# Interface mutations in a minibinder designed against a TrfB-related protein

The target was a TrfB-related DNA-binding protein from Aeromonas.

Target sequence: MSAAKTMSNEEFEKVTKGLGIRPQSLQMARQVIVLGYSQADVARSHGVSKSAVSQLVKRIYAARAPAGFVMLNLPVPESLAEALVHFSTLALKNPVLMLGEEAEANAKSLLLEVLEGKGEPTEGEAEC

Starting minibinder: SSELEEEARRIARRYVKAAFGDEVVSVDIDLEYDDFEDMYVLDIKVRLKDGLIARTLLYVRLDEGEISGITIAPPYFFPDDQ

Predicted structure:
């Protein structure tokens, strides 16, 4: 299953949107990942090392959301940031639970456990 | 610089605490500088109490000598190597 498949430009844009990648690097990565050019040719064309291109490609593939997950770039209340990181991490640790007909129920249950695990703010009060 | 590297490591440790809390047995952070992208790349491996290792990449982008952004790849989990 190891074939490093190209992705569509639409998926590439979604994956790279929040990564803070410089424009030249986006161009190189698109040439490899979307257009299918070899990493060596792209590195040579841009005057960079093959390793730089390889690491860039690795970074982009590592940023894809697993099945059942979506990557979002949204403002959230600062007071809930750690809880949301915790929730995301637990969901990623149990990815099978996030698939199938029970996925929504499992995800909601997990989120509630994370929020109630803090103990105090159970009624939308953590601020004001 | 050495000061920025320490800040990047602090950010990684803060992430690990938020993500895993008390489940952490040990943390290994390998920091490298990518001079082409002007960023630190931190390879984070967390050994957990339940016998799994969580691994991810954390990127600390620099802009004009200051931290300008942080990106974390989704962690993945695999059994600890006995």
């Amino acid at each position: 299953m190891s074939a490093a498949k190209t992705m569509s430009n639409e998926e590439f844009e979604k994956v790279t949107k929040g990564l803070g990648i410089r424009p030249q690097s986006l161009q190189m990565a698109r040439q490899v990942i979307v257009l299918g050019y070899s990493q060596a040719d792209v590195a040579r064309s841009h005057g960079v090392s093959k390793s730089a291109v390889s690491q860039l490609v690795k970074r982009i593939y590592a940023a894809r959301a697993p099945a059942g997950f979506v990557m979002l770039n949204l403002p959230v209340p600062e007071s809930l940031a750690e809880a949301l990181v915790h929730f995301s991490t637990l969901a990623l640790k149990n990815p099978v639970l996030m698939l199938g007909e029970e996925a929504e129920a499992n995800a909601k249950s997990l989120l509630l456990e994370v929020l109630e695990g803090k103990g105090e703010p159970t009624e939308g009060e953590a601020e004001c | 610089s050495s000061e920025l590297e320490e800040e990047a490591r602090r950010i990684a440790r803060r992430y690990v605490k938020a993500a895993f809390g008390d489940e952490v047995v040990s943390v290994d952070i390998d920091l490298e500088y990518d001079d082409f992208e002007d960023m630190y790349v931190l390879d984070i491996k967390v050994r957990l109490k339940d016998g799994l290792i969580a691994r991810t990449l954390l990127y600390v982008r620099l802009d004009e000598g200051e931290i300008s952004g942080i990106t974390i790849a989704p962690p993945y989990f695999f059994p600890d190597d006995q």

All structures and outcomes here were computed, and none was checked by experiment.

## The third strand and the loop at position 37

The first mutant, p.Arg61Tyr, altered a residue on the binder's third strand that rested against target Gly20. It ranked level with the starting design, which remained the baseline. The tyrosine lay against target Arg59 and hydrogen-bonded to it, while binder Glu37 gained a salt bridge to that arginine. These new contacts brought no net advantage.

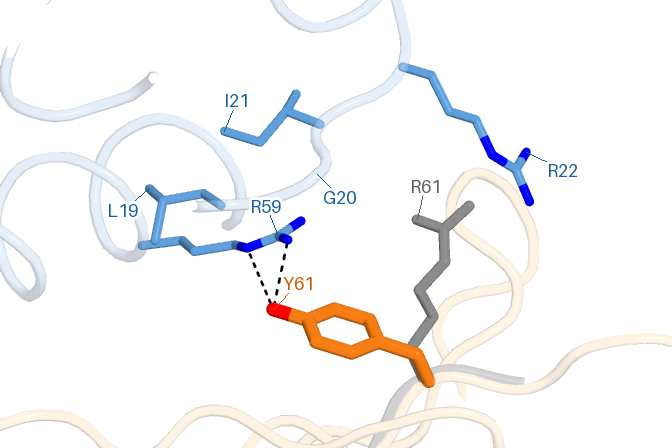
Binder p.Arg61Tyr near target Gly20 and Arg59, with the old side chain in gray, the new one in orange and target residues in blue. Throughout, dashed lines are the polar contacts of just the one model drawn; the text counts only contacts that most of the models share.

In p.Glu37Trp, tryptophan replaced a binder loop residue that made a backbone hydrogen bond to target Arg22 and a hydrogen bond to target Ser25. Computed binding went down sharply. No reliable binding mode emerged, perhaps because a bulky indole could not stand in for a carboxylate at this polar site.

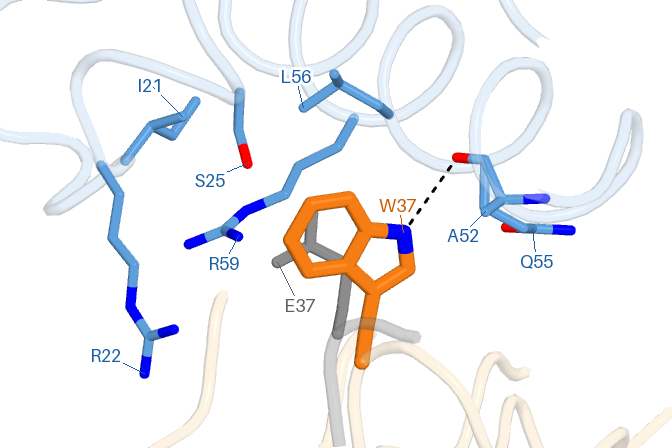
Binder p.Glu37Trp with target Arg22, Ser25 and Arg59.

## The first helix and the loops

The double mutant p.Tyr15Leu/p.Asp50Leu changed a tyrosine of the binder's first helix, which touched target Val85, and a loop aspartate that formed a salt bridge with target Lys93. It ranked far lower and could not be placed on the target with confidence. Loss of the ring, the charge or both might have been responsible.

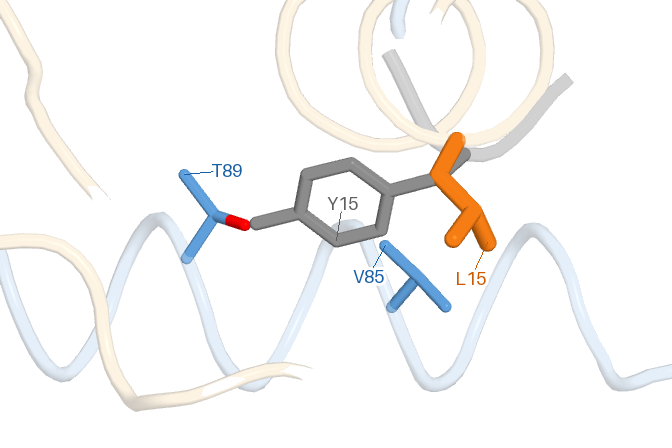
Binder p.Tyr15Leu beside target Val85 and Thr89.

The binder's partner for target Lys93 was then changed alone, in p.Asp50Pro. This was predicted to destabilize the complex severely, and the binder's position was again uncertain. Both replacements of Asp50 removed its charge, suggesting that the salt bridge mattered, although proline could also have distorted the loop.

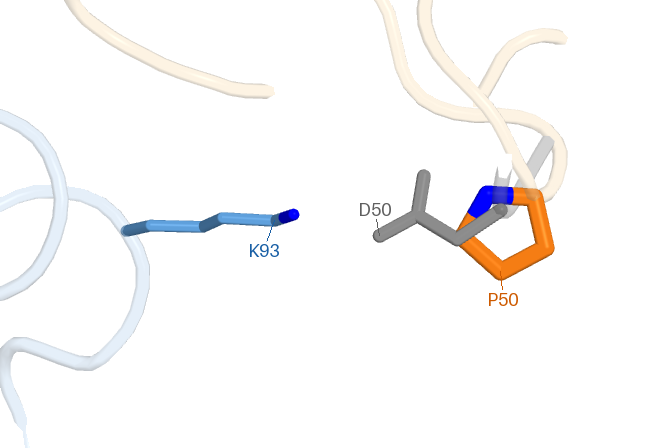
Binder p.Asp50Pro opposite target Lys93.

Mutation p.Pro74Asp affected a binder loop proline nestled against target Ala63, Met71 and Leu92. The mutant fell far below the baseline. No dependable arrangement of the chains was found, probably because a charge had been introduced into a nonpolar patch and the loop had lost a rigid ring.

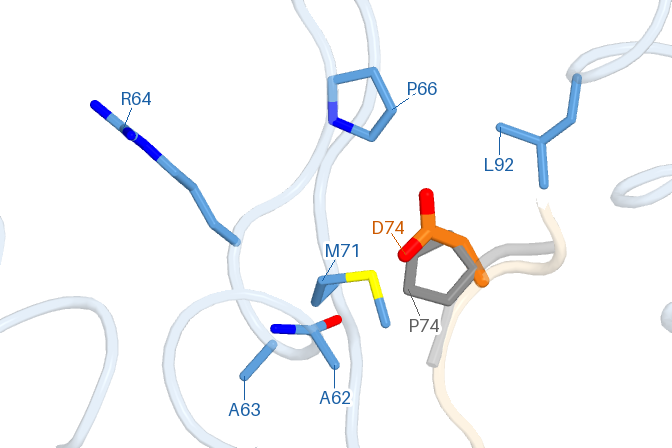
Binder p.Pro74Asp among target Ala63, Met71 and Leu92.

With p.Glu37Gln, the binder residue bonded to target Arg22 and Ser25 kept its size but lost its charge. Computed binding dropped steeply, and the model yielded no trustworthy complex. In this background the carboxylate seemed to matter, plausibly because target arginines lay nearby. The starting design was still the baseline.

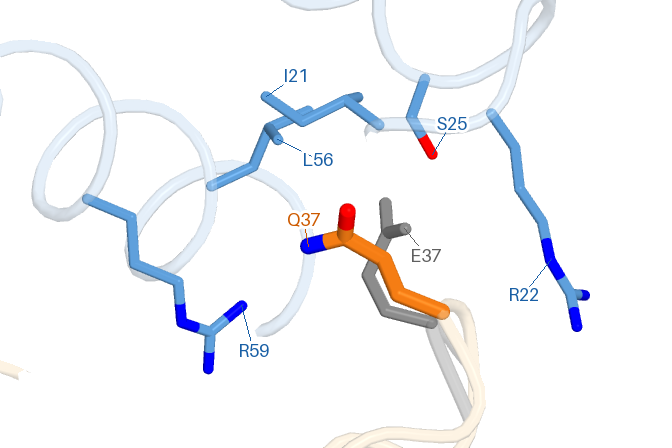
Binder p.Glu37Gln near target Arg22, Ser25 and Arg59.

## Contacts around target Thr89, Arg59 and Glu82

The mutant p.Ala19Ser/p.Tyr59Asp replaced a binder helix alanine touching target Thr89 and a third-strand tyrosine lying against target Arg59. It ranked lower. The serine kept its contact and added a hydrogen bond to Thr89, and the aspartate formed a salt bridge with Arg59, but binder Ala18 lost touch with target Val85. The new polar bonds may not have repaid the lost nonpolar contact, though the two mutations could not be judged separately.

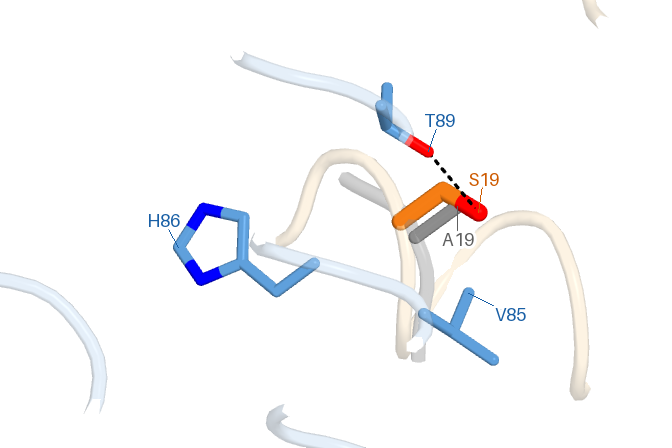
Binder p.Ala19Ser with target Val85, His86 and Thr89.

On the binder's second strand, p.Met39Leu shortened another side chain that leaned on target Arg59. Computed binding went up, and this mutant became the baseline. Leucine only grazed the arginine, but binder Glu37 gained a salt bridge to it, and binder Ala19 gained a backbone hydrogen bond to target His86. The benefit was probably indirect, with the more compact residue letting its neighbors settle against the target.

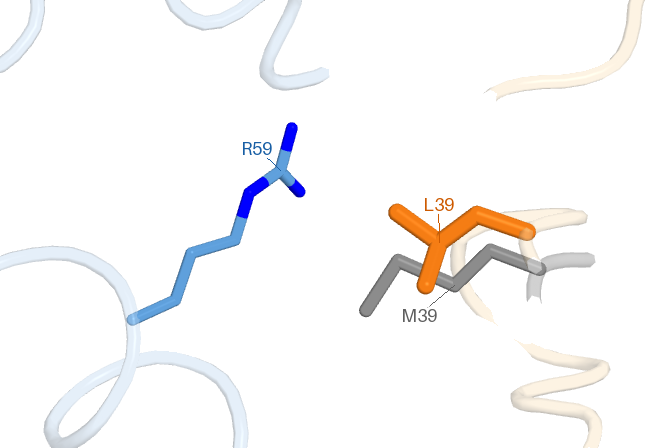
Binder p.Met39Leu next to target Arg59.

Next came p.Arg14Phe, at a binder helix position that only brushed target Glu82. The ranking was essentially unchanged, and the mutation was not kept. The ring made fuller contact with Glu82, while binder Leu57 lost its contact with target Lys58, so gain and loss may have cancelled.

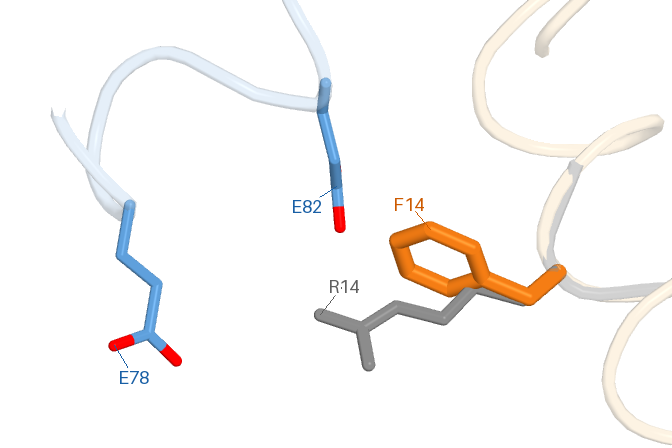
Binder p.Arg14Phe near target Glu78 and Glu82.

## The fourth strand and the segment beyond it

Two binder loop residues changed in p.Asp22Asn/p.Ala73Leu: the aspartate had no persistent target contact, and the alanine sat against target Ala62. The pair was predicted to destabilize the complex. Asn22 stayed out of contact and Leu73 reached both Ala62 and Ala63 of the target, but the bonds from binder Ala19 to target His86 and from binder Glu37 to target Arg59 disappeared. The larger leucine may have nudged the chains apart, although its effect was not isolated.

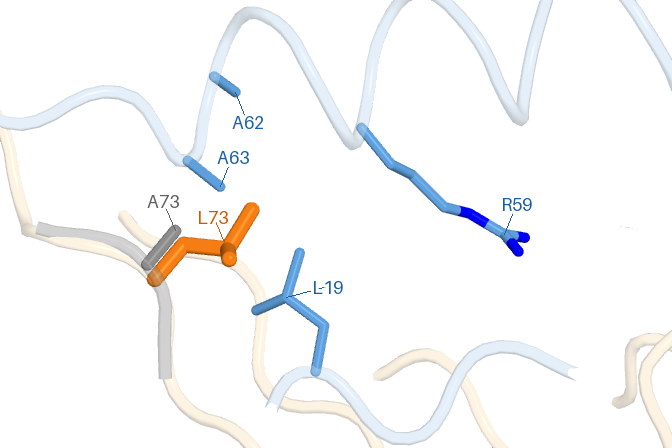
Binder p.Ala73Leu facing target Ala62 and Ala63.

The mutant p.Arg14Lys/p.Thr71Tyr altered two marginal contacts, those of binder Arg14 with target Glu82 and of fourth-strand Thr71 with target Gly18 and Leu19. Computed binding held steady, so the baseline stood. Lysine remained as peripheral as arginine, whereas tyrosine spread across target Leu19, Ala63 and Met71 and hydrogen-bonded to the Ala63 backbone. The contacts did not explain why this broader footprint brought no gain.

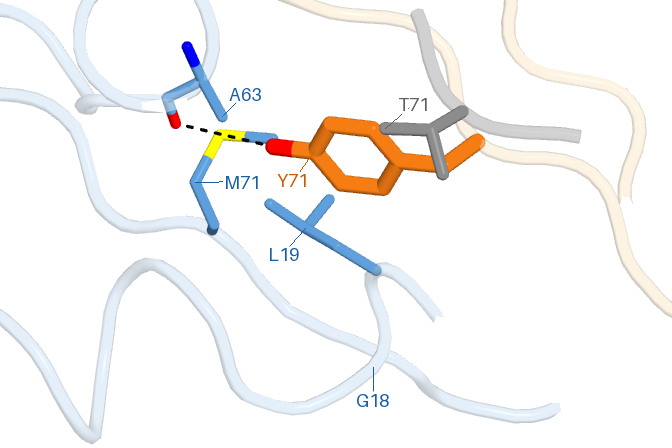
Binder p.Thr71Tyr with target Leu19, Ala63 and Met71.

In p.Lys17Leu/p.Phe77Tyr, a binder helix lysine with no lasting target contact was changed together with a fifth-strand phenylalanine resting on target Leu92 and Lys93. The mutant ranked much lower. Leu17 touched target Glu125, Tyr77 kept Lys93 but lost Leu92, and binder Ala19 no longer bonded to target His86. The added hydroxyl may have suited the nonpolar site poorly, but the helix mutation could also have contributed.

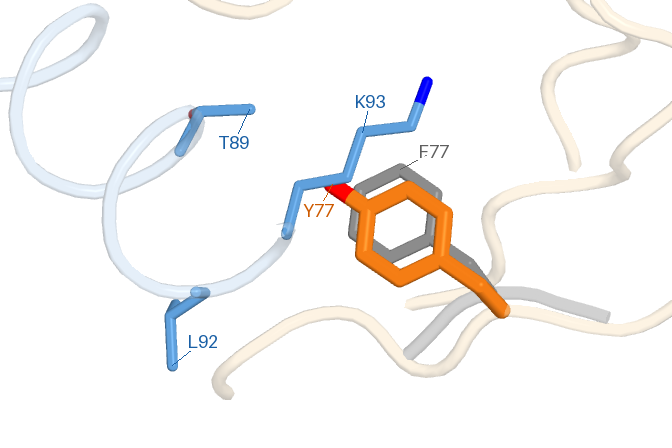
Binder p.Phe77Tyr beside target Leu92 and Lys93.

The combination p.Thr71Gln/p.Pro75Leu replaced the binder threonine that skimmed target Gly18 and Leu19 and a loop proline touching target Leu92. It was predicted to stabilize the complex, and both mutations entered the baseline. Gln71 lay against target Leu19 and hydrogen-bonded to both the backbone and side chain of target Arg59. Leu75 met target Thr89, and binder Leu39 closed up against Arg59. The reach of glutamine's amide and the new leucine contact were both plausible sources of the gain.

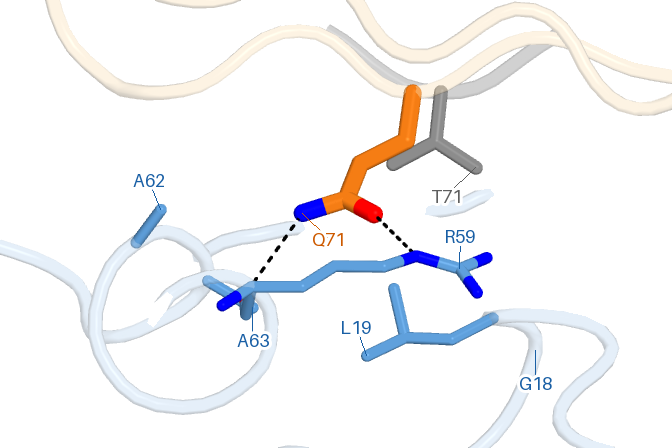
Binder p.Thr71Gln with target Gly18, Leu19 and Arg59.

## The sheet and helix across the target face

Mutation p.Arg61Val removed a binder arginine that now touched target Leu19 and Gly20 and hydrogen-bonded to the Leu19 backbone, but sat near the like charge of target Arg59. It ranked no higher or lower, and Arg61 was retained. Valine made only glancing contact with Arg59, so relief from repulsion may have offset the lost interactions. Together with the earlier tyrosine, this suggested a tolerant position.

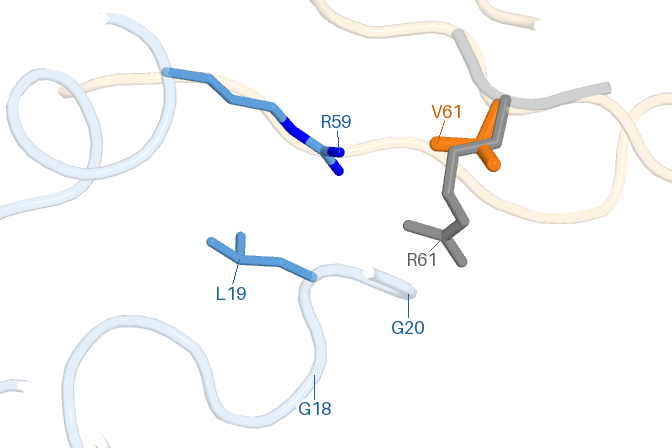
Binder p.Arg61Val near target Leu19, Gly20 and Arg59.

The mutant p.Arg10Glu/p.Glu37Gln changed a binder helix arginine with no regular target contact, along with the glutamate that hydrogen-bonded to target Ser25 and formed a salt bridge with target Arg59. Computed binding rose, making this the new baseline. Glu10 stayed clear of the target, while Gln37 rested on target Leu56 and hydrogen-bonded to Arg59. The same glutamine had fared very poorly in the starting design, so its effect apparently depended on context. The intervening mutations might have accommodated it, or Glu10 might have compensated for the lost negative charge.

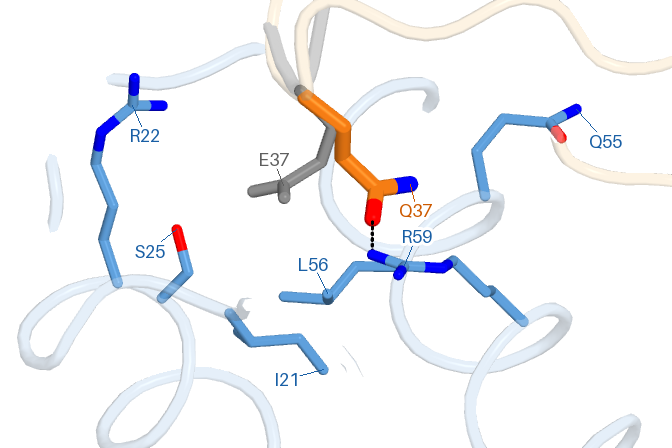
Binder p.Glu37Gln with target Ser25, Leu56 and Arg59.

Both side chains grew in p.Ala18Ile/p.Gln71Tyr. The binder's helix alanine had touched target Glu82 and Val85, and its glutamine had contacted target Leu19 and bonded to target Arg59. A large destabilization of the complex was predicted. Ile18 kept the same partners, while Tyr71 traded Leu19 and Arg59 for contact with target Ala63 and Met71, including a hydrogen bond to the Ala63 backbone. Binder Arg14 gained a salt bridge to target Glu82, but binder Ala19 lost its bond to target His86, and binder Arg61 parted from Leu19. Tyr71 had been tolerated earlier, so the cost probably lay in giving up glutamine's bonds, crowding at position 18, or both.

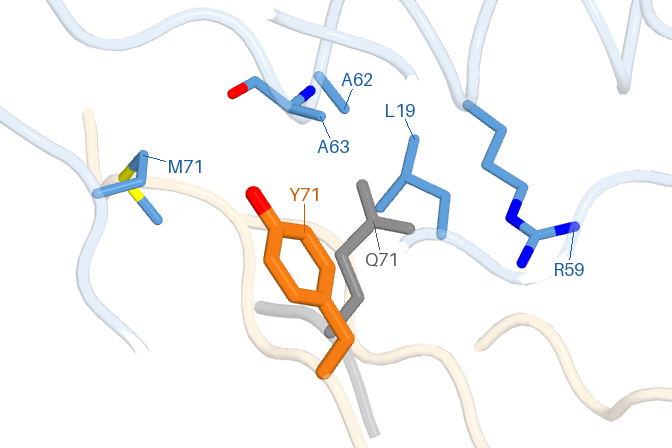
Binder p.Gln71Tyr among target Leu19, Arg59, Ala63 and Met71.

In p.Tyr59Ile, a branched side chain replaced the binder's third-strand ring, which lay across target Arg59 and Ala62. The mutant ranked far below the baseline. Isoleucine made no stable target contact, and the binder shifted, separating its Ala19 from target His86, its Phe36 from target Ala52 and its Gln37 from target Leu56. The flat ring had probably helped hold the whole interface in register, consistent with the decline when aspartate occupied this position.

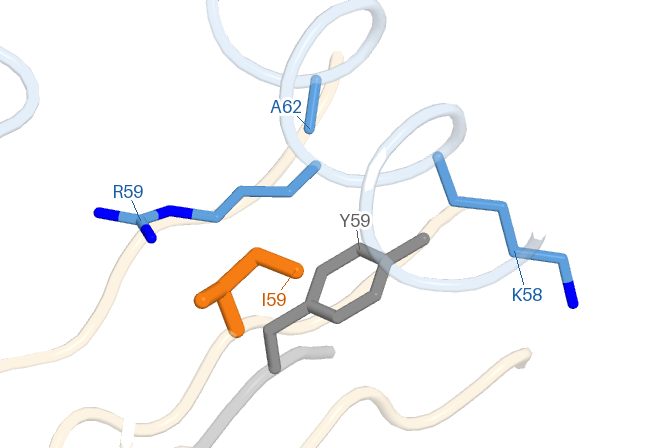
Binder p.Tyr59Ile opposite target Lys58, Arg59 and Ala62.

## The interface as a whole

The best design carried p.Arg10Glu/p.Glu37Gln/p.Met39Leu/p.Thr71Gln/p.Pro75Leu. It ranked far higher than the starting design, and its interface was predicted with confidence.

Final minibinder: SSELEEEAREIARRYVKAAFGDEVVSVDIDLEYDDFQDLYVLDIKVRLKDGLIARTLLYVRLDEGEISGIQIAPLYFFPDDQ

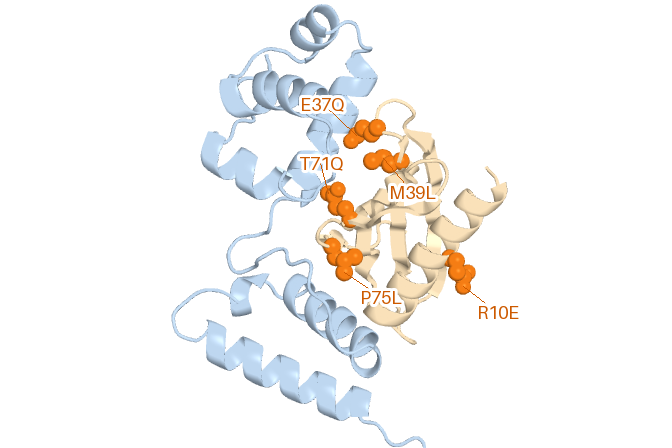
The final complex, with the target in pale blue, the binder in pale orange and side chains that differ from the start as orange spheres.

The predictions favored a binder that surrounded target Arg59 with an aromatic ring at position 59, a compact leucine at 39 and hydrogen-bonding amides at 37 and 71. Glutamine at 37 was favored only in the later background, alongside Glu10.

On the target surface formed by Met71, Val85, Thr89 and Leu92, the predictions favored largely nonpolar binder residues: Tyr15, small alanines at 18 and 19, Pro74, Leu75 and Phe77, with the acidic Asp50 meeting target Lys93. Several of these preferences rested only on double mutants. Binder Phe20 and Phe36 also contacted the target but were never varied, while positions 14 and 61 accepted varied side chains.

The predictions argued against removing the ring at binder position 59 or the acid at 50, and against placing a charge at 74 or tryptophan at 37. More tentatively, they disfavored extra bulk at 18 and 73 and a hydroxyl at 19 or 77. Added contacts did not guarantee better computed binding, especially when existing ones were lost elsewhere.